Scientist: The target is a DUF3168 domain-containing protein from Croceicoccus, or possibly one domain of it, and the design is a 67-residue minibinder.

Target sequence: MEIELRSVMLNAFADNPVLSSELNSITEEAPARASLPWLAITTSASTDWSHKTGRGREIRVAVELQCRGDDPATAALLVRRIEKAIEDISEEQDGFTIVSAHFLRARTEQRRPAVRAILFEYRFRLLAH

Starting binder: DDEDDEAAFALVLSRIESLRDGRSLSPERIAELRAAFERAKDEGEPADILGFRLYFRDGAVELESLN

Folding the sequences together gives this model.
């Protein structure tokens, strides 16, 4: 379910018109070389969330947005669209149900004067069909 | 520096509004958020506001859900 969830998230980002038009890259790992801004699913971790009636997983997913440091308006727009794209993911997926998607934390850092990095962490709870 | 701080505040505000189904905060709530942001920045202590914990760590702004 973790690999499938990451794929669902990539598709949700790529299918968002604002994200797809503004981002130079949407990938599963930070790109080795890409123009800013870019978005990546950087890490994920899963734990058992099974019940007597079915198999479940709790998955924490970290996503990184990197933007030009001199363009805060675009950063704010992209943050809002990333969060909306996650919230709009359909509950029913092929092979599992997304029971919940919950914001955990975010971190904003300046890396050099030219780069603003924004990290998001979400907790998903999934049930296998 | 002042531009960086203002951009950080704008991102915190935008994220909180997004997590509230896009509902804008009232001017009074925005003022409360800014006061919490400035305290966290100036004092180096976490500030809890609107169900979130806001703090500065290692030169970065963090926002954590308390739920």
């Amino acid at each position: 379910m973790e690999i499938e969830l990451r794929s669902v998230m990539l598709n949700a980002f790529a299918d968002n018109p604002v994200l797809s038009s503004e981002l130079n890259s949407i990938t599963e790992e930070a790109p080795a070389r890409a123009s800013l801004p870019w978005l990546a699913i950087t890490t994920s971790a899963s734990t058992d969330w099974s019940h007597k009636t079915g198999r479940g997983r709790e998955i924490r997913v970290a996503v990184e947005l990197q933007c030009r440091g001199d363009d805060p308006a675009t950063a704010a727009l992209l943050v809002r669209r990333i969060e909306k794209a996650i919230e709009d993911i359909s509950e029913e997926q092929d092979g599992f149900t997304i029971v919940s998607a919950h914001f955990l934390r975010a971190r904003t850092e300046q890396r050099r004067p030219a780069v603003r990095a924004i990290l998001f962490e979400y907790r998903f709870r999934l049930l296998a069909h | 520096d002042d531009e960086d701080d203002e951009a950080a505040f704008a991102l915190v505000l935008s994220r909180i509004e997004s997590l509230r189904d896009g509902r804008s905060l009232s001017p009074e709530r925005i003022a409360e958020l800014r006061a919490a942001f400035e305290r966290a920045k100036d004092e180096g202590e976490p500030a809890d506001i609107l169900g979130f914990r806001l703090y500065f760590r290692d030169g970065a702004v963090e926002l954590e859900s308390l739920n």

Where is the site?

Colleague: It spans a helical face of the target, from Pro72 to Glu87, and neighbouring strands, including His102 to Gln110. The binder's first helix lies against this surface, while its third strand pairs with the target's backbone at Leu104, Ala106 and Thr108. All structures and outcomes here are computed predictions, unconfirmed by experiment.

Scientist: What does p.Arg15Tyr + p.Ser65Asn do to the binder?

Colleague: It is predicted to stabilize the complex and becomes the incumbent, the design that mutations build on. In the helix, Arg15's salt bridge to target Glu83 gives way to Tyr15 packing against Val79, Ala106, Ile118 and Phe120. In the third strand, Asn65 keeps serine's backbone pairing and adds hydrogen bonds to target His102 and the Phe103 backbone. Either change, or both, could be responsible.

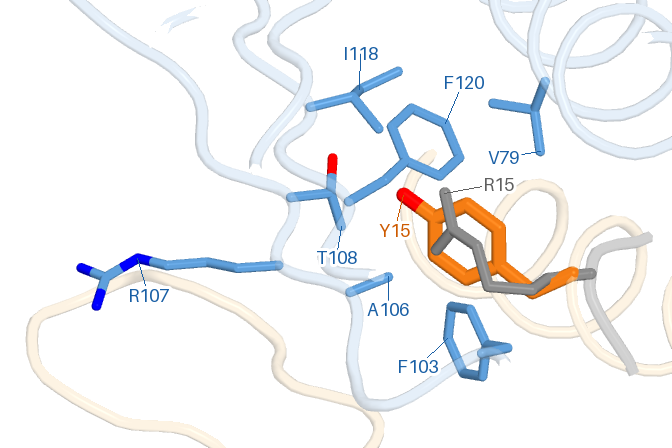
The p.Arg15Tyr site, with the old side chain gray, the new one orange, and target residues including Val79, Ile118 and Phe120 blue. The close-ups each come from a single predicted structure, whose polar contacts are dashed; the text follows the consensus of the predictions, so the two can differ.

Scientist: And p.Ala7Phe, earlier in the helix?

Colleague: It is predicted to be tolerated, without benefit, so Ala7 stays. Alanine touches target Pro72, while phenylalanine also reaches Gly69, Asp71, Ala75 and Arg116. Broader contact need not mean a better design.

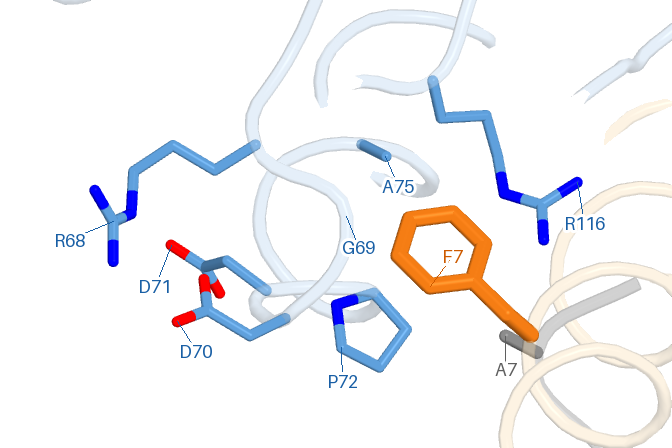
The p.Ala7Phe site beside target Pro72, Ala75 and Arg116.

Scientist: What about p.Leu11Phe, a turn along?

Colleague: By the model, binding is about as likely, and Leu11 remains. The ring trades leucine's contacts with target Ala75 and Ala76 for Val79, Ala106 and Phe120. This nonpolar patch seems to accept either hydrophobic side chain.

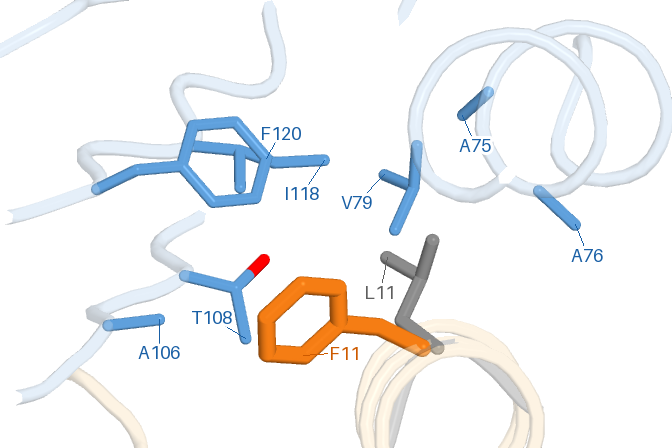
The p.Leu11Phe mutation among target Ala75, Val79, Ile118 and Phe120.

Scientist: How does p.Ser14Ala fare?

Colleague: This variant is more likely to bind, by the model, and becomes the incumbent. Ala14 keeps serine's contact with target Arg80 and adds Ala76. Alanine also favors helices, so both packing and helix stability may contribute.

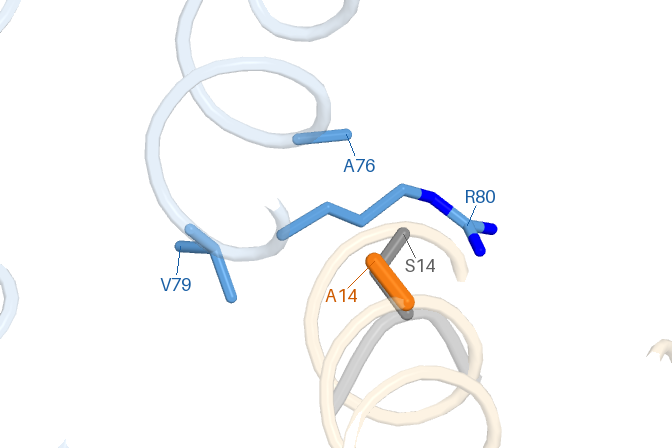
The p.Ser14Ala site facing target Ala76, Val79 and Arg80.

Scientist: What happens with p.Glu17Trp + p.Leu63Val?

Colleague: The pair is predicted to be severely damaging and is dropped. In the helix, Trp17 rests against target Arg80 but loses glutamate's salt bridge to it. In the strand, Val63 preserves the backbone bond to target Ala106. The lost charge pair is a plausible cause, though neither mutation is isolated.

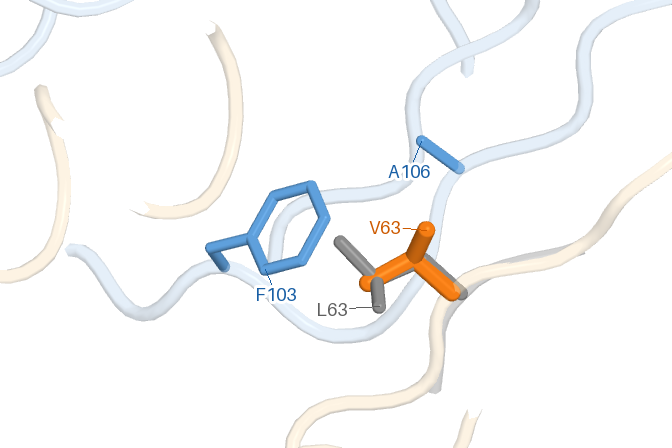
The p.Leu63Val mutation near target Phe103 and Ala106.

Scientist: And p.Ala14Gly?

Colleague: It is predicted to destabilize the complex, so Ala14 is kept. Glycine loses target Ala76 and only grazes Arg80, which also loses contact with binder Ser18. Glycine's flexibility may weaken the helix too.

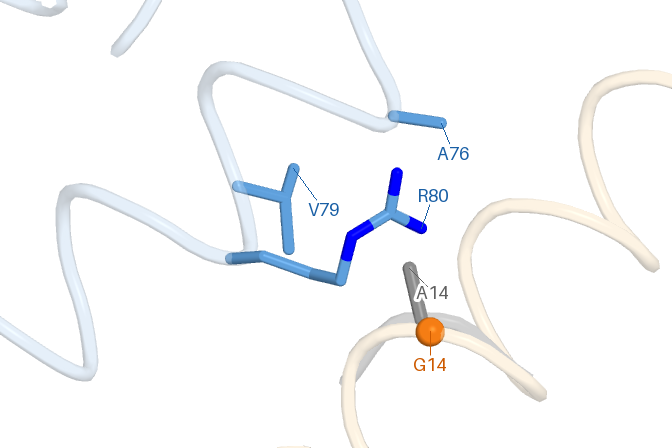
The p.Ala14Gly site with target Ala76, Val79 and Arg80.

Scientist: What does a charge do, with p.Leu11Asp?

Colleague: That variant is less likely to bind, by the model, and is set aside. Aspartate gains a hydrogen bond to target Thr108 and a salt bridge to Arg116, but gives up leucine's packing with Ala75, Ala76 and Ile118. The polar bonds probably cannot repay the lost packing and the cost of burying a charge.

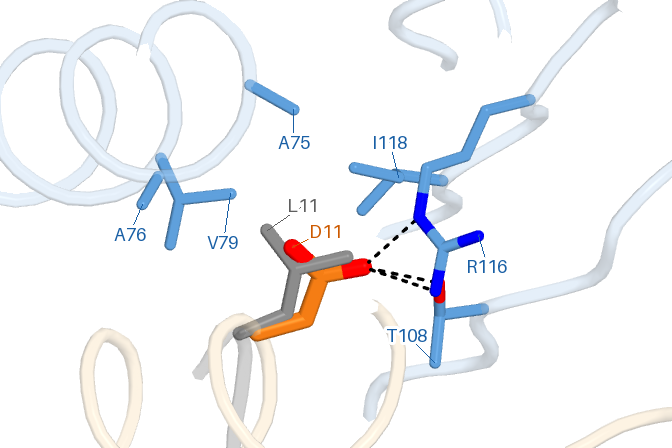
The p.Leu11Asp mutation among target Ala75, Thr108, Arg116 and Ile118.

Scientist: How about p.Ala10Ser?

Colleague: Predicted stability is essentially unchanged, and the incumbent stands. Neither side chain at this helix position makes lasting contact with the target.

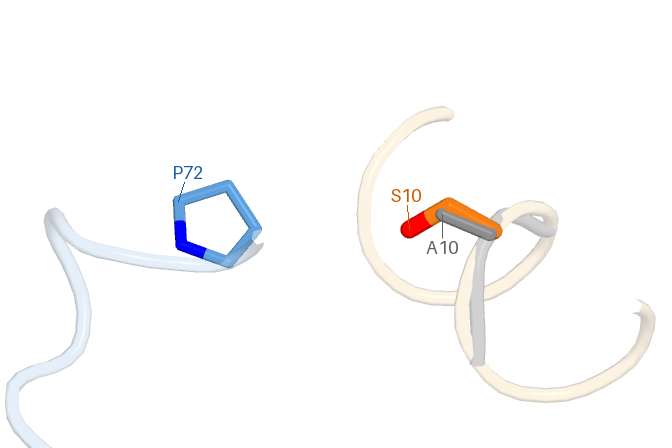
The p.Ala10Ser site with target Pro72.

Scientist: And p.Asp4Gln + p.Leu63Met?

Colleague: Together they are predicted to be tolerated, with no gain to carry forward. Near the helix's start, Gln4 exchanges aspartate's salt bridge to target Arg116 for contact with Gln110. Met63 keeps the strand pairing and reaches target Phe103. The effects may be small or may cancel.

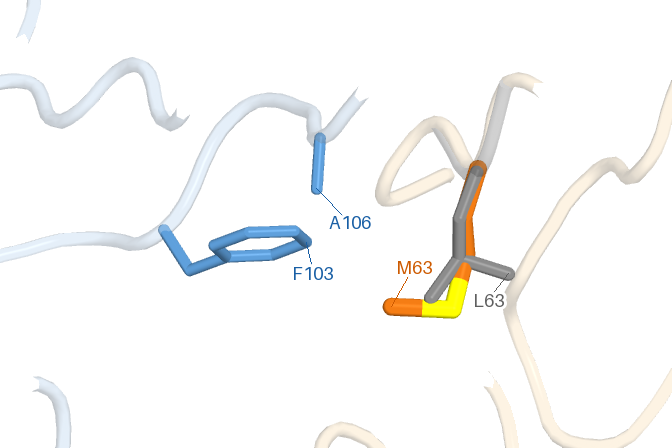
The p.Leu63Met mutation beside target Phe103 and Ala106.

Scientist: What comes of p.Leu19Ile + p.Asn65His?

Colleague: The combination is predicted to be damaging, so neither is kept. In the helix, Ile19 still meets target Phe103 but loses Glu83. His65 retains the bonds to the target's backbone, yet merely leans on His102 where asparagine made a hydrogen bond. Either loss could matter.

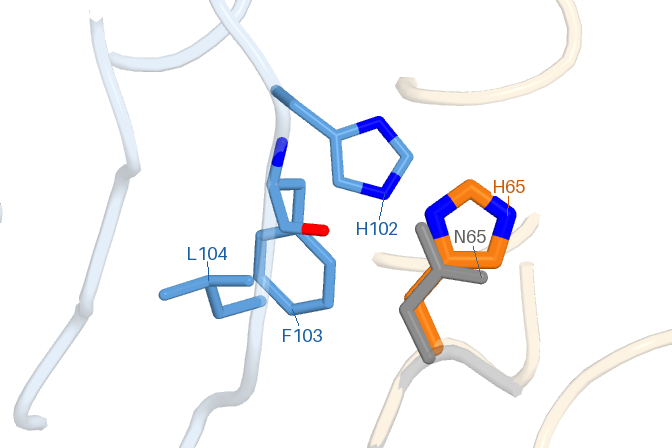
The p.Asn65His site with target His102, Phe103 and Leu104.

Scientist: What about p.Asp21Ser, in the loop after the helix?

Colleague: It is no more or less likely to bind, by the model, so Asp21 stays. Serine replaces a close approach of negative charges with a hydrogen bond to target Glu87. That looks favorable, and the contacts don't explain the lack of benefit.

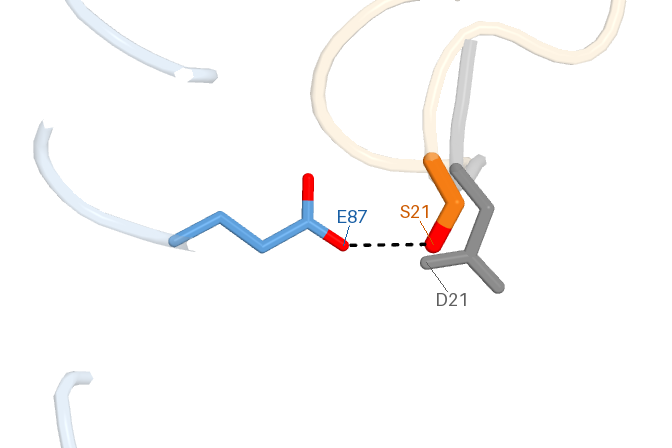
The p.Asp21Ser mutation next to target Glu87.

Scientist: And p.Phe52Gly, in the second strand?

Colleague: This mutation is predicted to destabilize the complex and is discarded. Binder Phe52 sits against target Phe103, and glycine has no side chain to maintain that aromatic contact. It may also loosen the binder's own sheet.

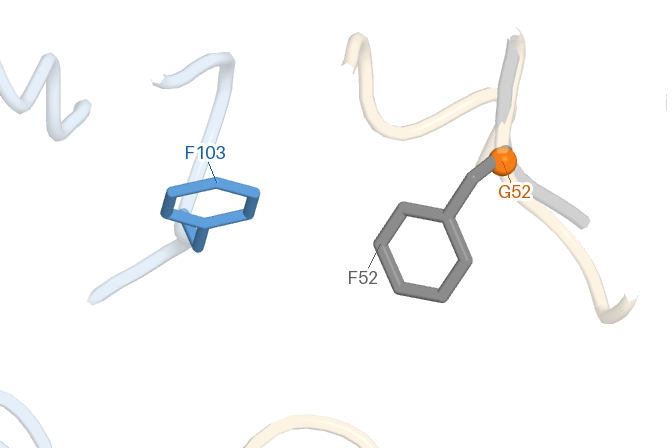
The p.Phe52Gly site opposite target Phe103.

Scientist: How does the loop mutation p.Asp58Gln fare?

Colleague: It is predicted to be neutral, leaving the incumbent in place. Both residues only brush target Arg107, so the negative charge apparently contributes little.

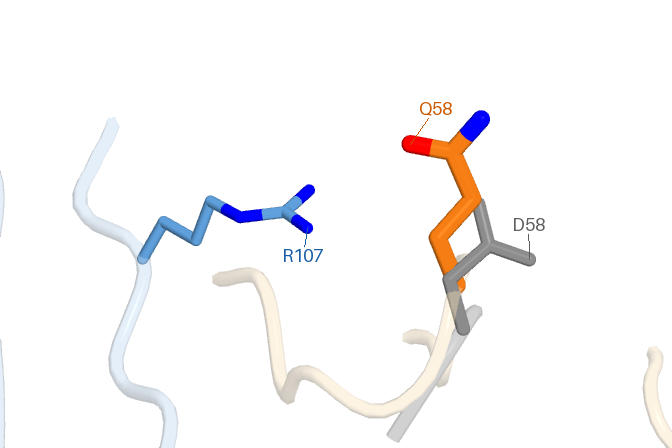
The p.Asp58Gln mutation near target Arg107.

Scientist: What of p.Asp4Tyr + p.Val61Phe?

Colleague: The model finds binding about equally likely, and neither is adopted. Tyr4 gives up the salt bridge to target Arg116, instead touching Thr108 and hydrogen bonding to its backbone. Phe61 makes the same backbone bond to target Thr108 as valine. Again, that salt bridge looks replaceable.

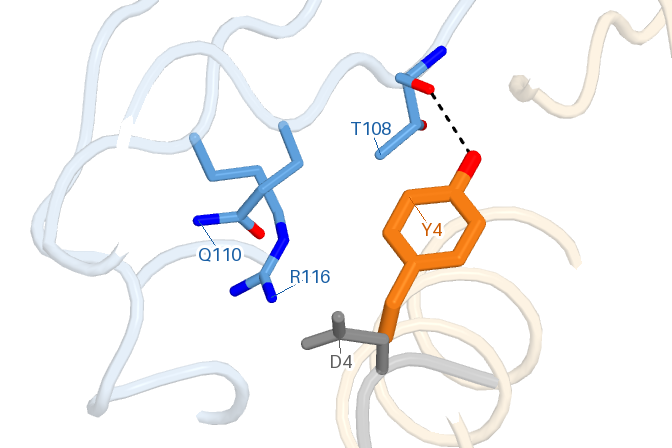
The p.Asp4Tyr site with target Thr108, Gln110 and Arg116.

Scientist: And p.Asn65Ile?

Colleague: By the model it is less likely to bind, so Asn65 remains. Isoleucine preserves the packing and strand pairing but loses the hydrogen bonds to target His102 and the Phe103 backbone. Binder Asn67 also loses its backbone bond to His102. This suggests that asparagine's polar amide matters here.

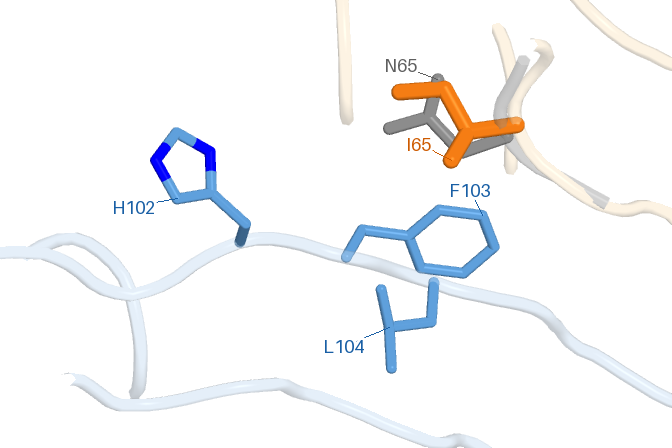
The p.Asn65Ile mutation beside target His102, Phe103 and Leu104.

Scientist: What does p.Phe52Asn do?

Colleague: It is predicted to destabilize the complex greatly, and Phe52 stays. The model cannot place this variant reliably, so its contacts are unknown. Replacing the ring that meets target Phe103 with a polar group might disrupt the interface, the binder's fold, or both.

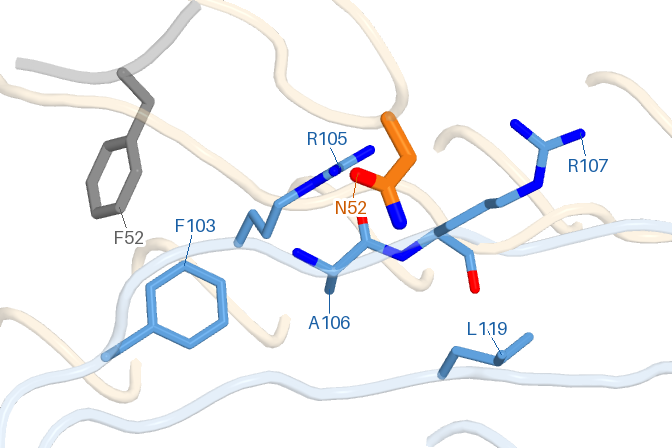
The p.Phe52Asn variant laid onto the earlier design's pose, with target Phe103, Arg105 and Arg107.

Scientist: How about p.Val61Thr?

Colleague: Threonine is predicted to be tolerated, but doesn't displace the incumbent. The backbone bond to target Thr108 persists, as it does with phenylalanine, so this position seems to work mainly through its main chain.

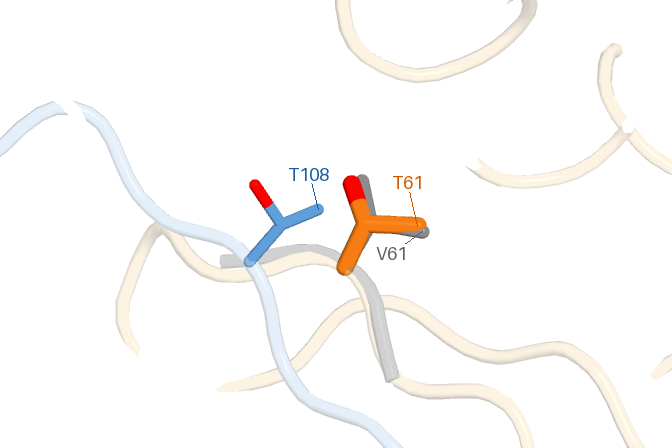
The p.Val61Thr site alongside target Thr108.

Scientist: And p.Tyr15Ile?

Colleague: It is predicted to be advantageous and is carried forward. In the incumbent, Tyr15 contacts target Val79 and Phe120; isoleucine keeps both and adds Phe103. Nearby, binder Leu11 shifts from target Thr108 to Arg116. A compact, branched side chain may fit this hydrophobic patch better than tyrosine does.

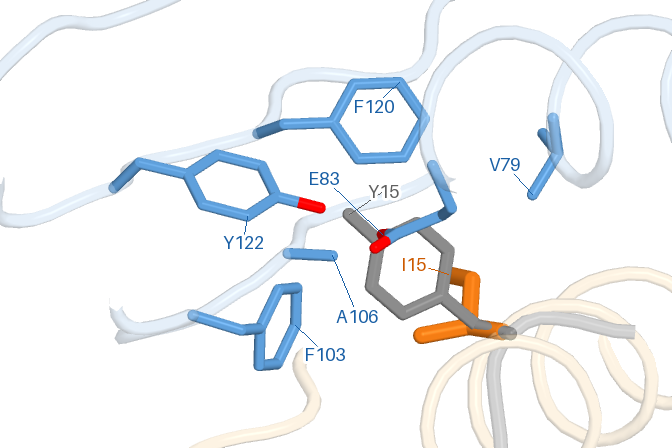
The p.Tyr15Ile mutation among target Val79, Phe103 and Phe120.

Scientist: Which design is best overall?

Colleague: The one carrying p.Ser14Ala + p.Arg15Ile + p.Ser65Asn. By the model it is far more likely to bind than the starting binder, and its interface is confidently predicted.

Final binder: DDEDDEAAFALVLAIIESLRDGRSLSPERIAELRAAFERAKDEGEPADILGFRLYFRDGAVELENLN

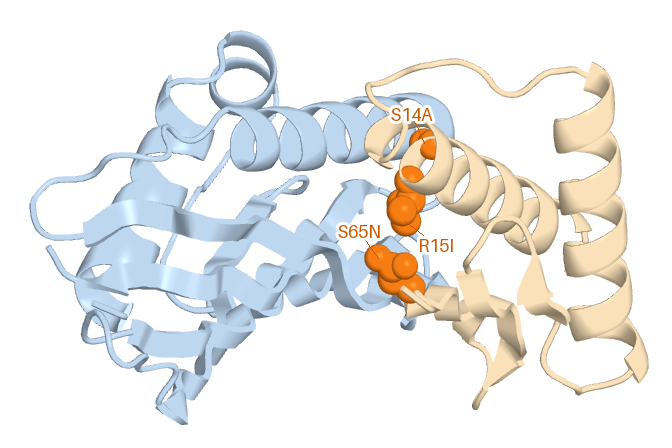
The whole final complex, with the target pale blue, the binder pale orange, and side chains that differ from the start as orange spheres.

Scientist: So what does this target want from a binder?

Colleague: The predictions favor a hydrophobic helix face beside a paired strand. On the binder's helix, that means leucine or phenylalanine at 11, alanine at 14, and isoleucine at 15 against target Val79, Phe103 and Phe120. Binder Leu19 and the aromatic Phe52 also cover target Phe103. Glu17 seems worth keeping opposite target Arg80, though that evidence comes from a double mutation.

On the binder's strand, positions 61, 63 and 65 supply the backbone pairing. Position 61 accepts varied side chains, whereas 65 favors asparagine for its hydrogen bonds. The changes at 4, 7, 10, 21 and 58 show no predicted gain. The predictions argue against aspartate at 11, glycine at 14, isoleucine at 65, and removing the ring at 52.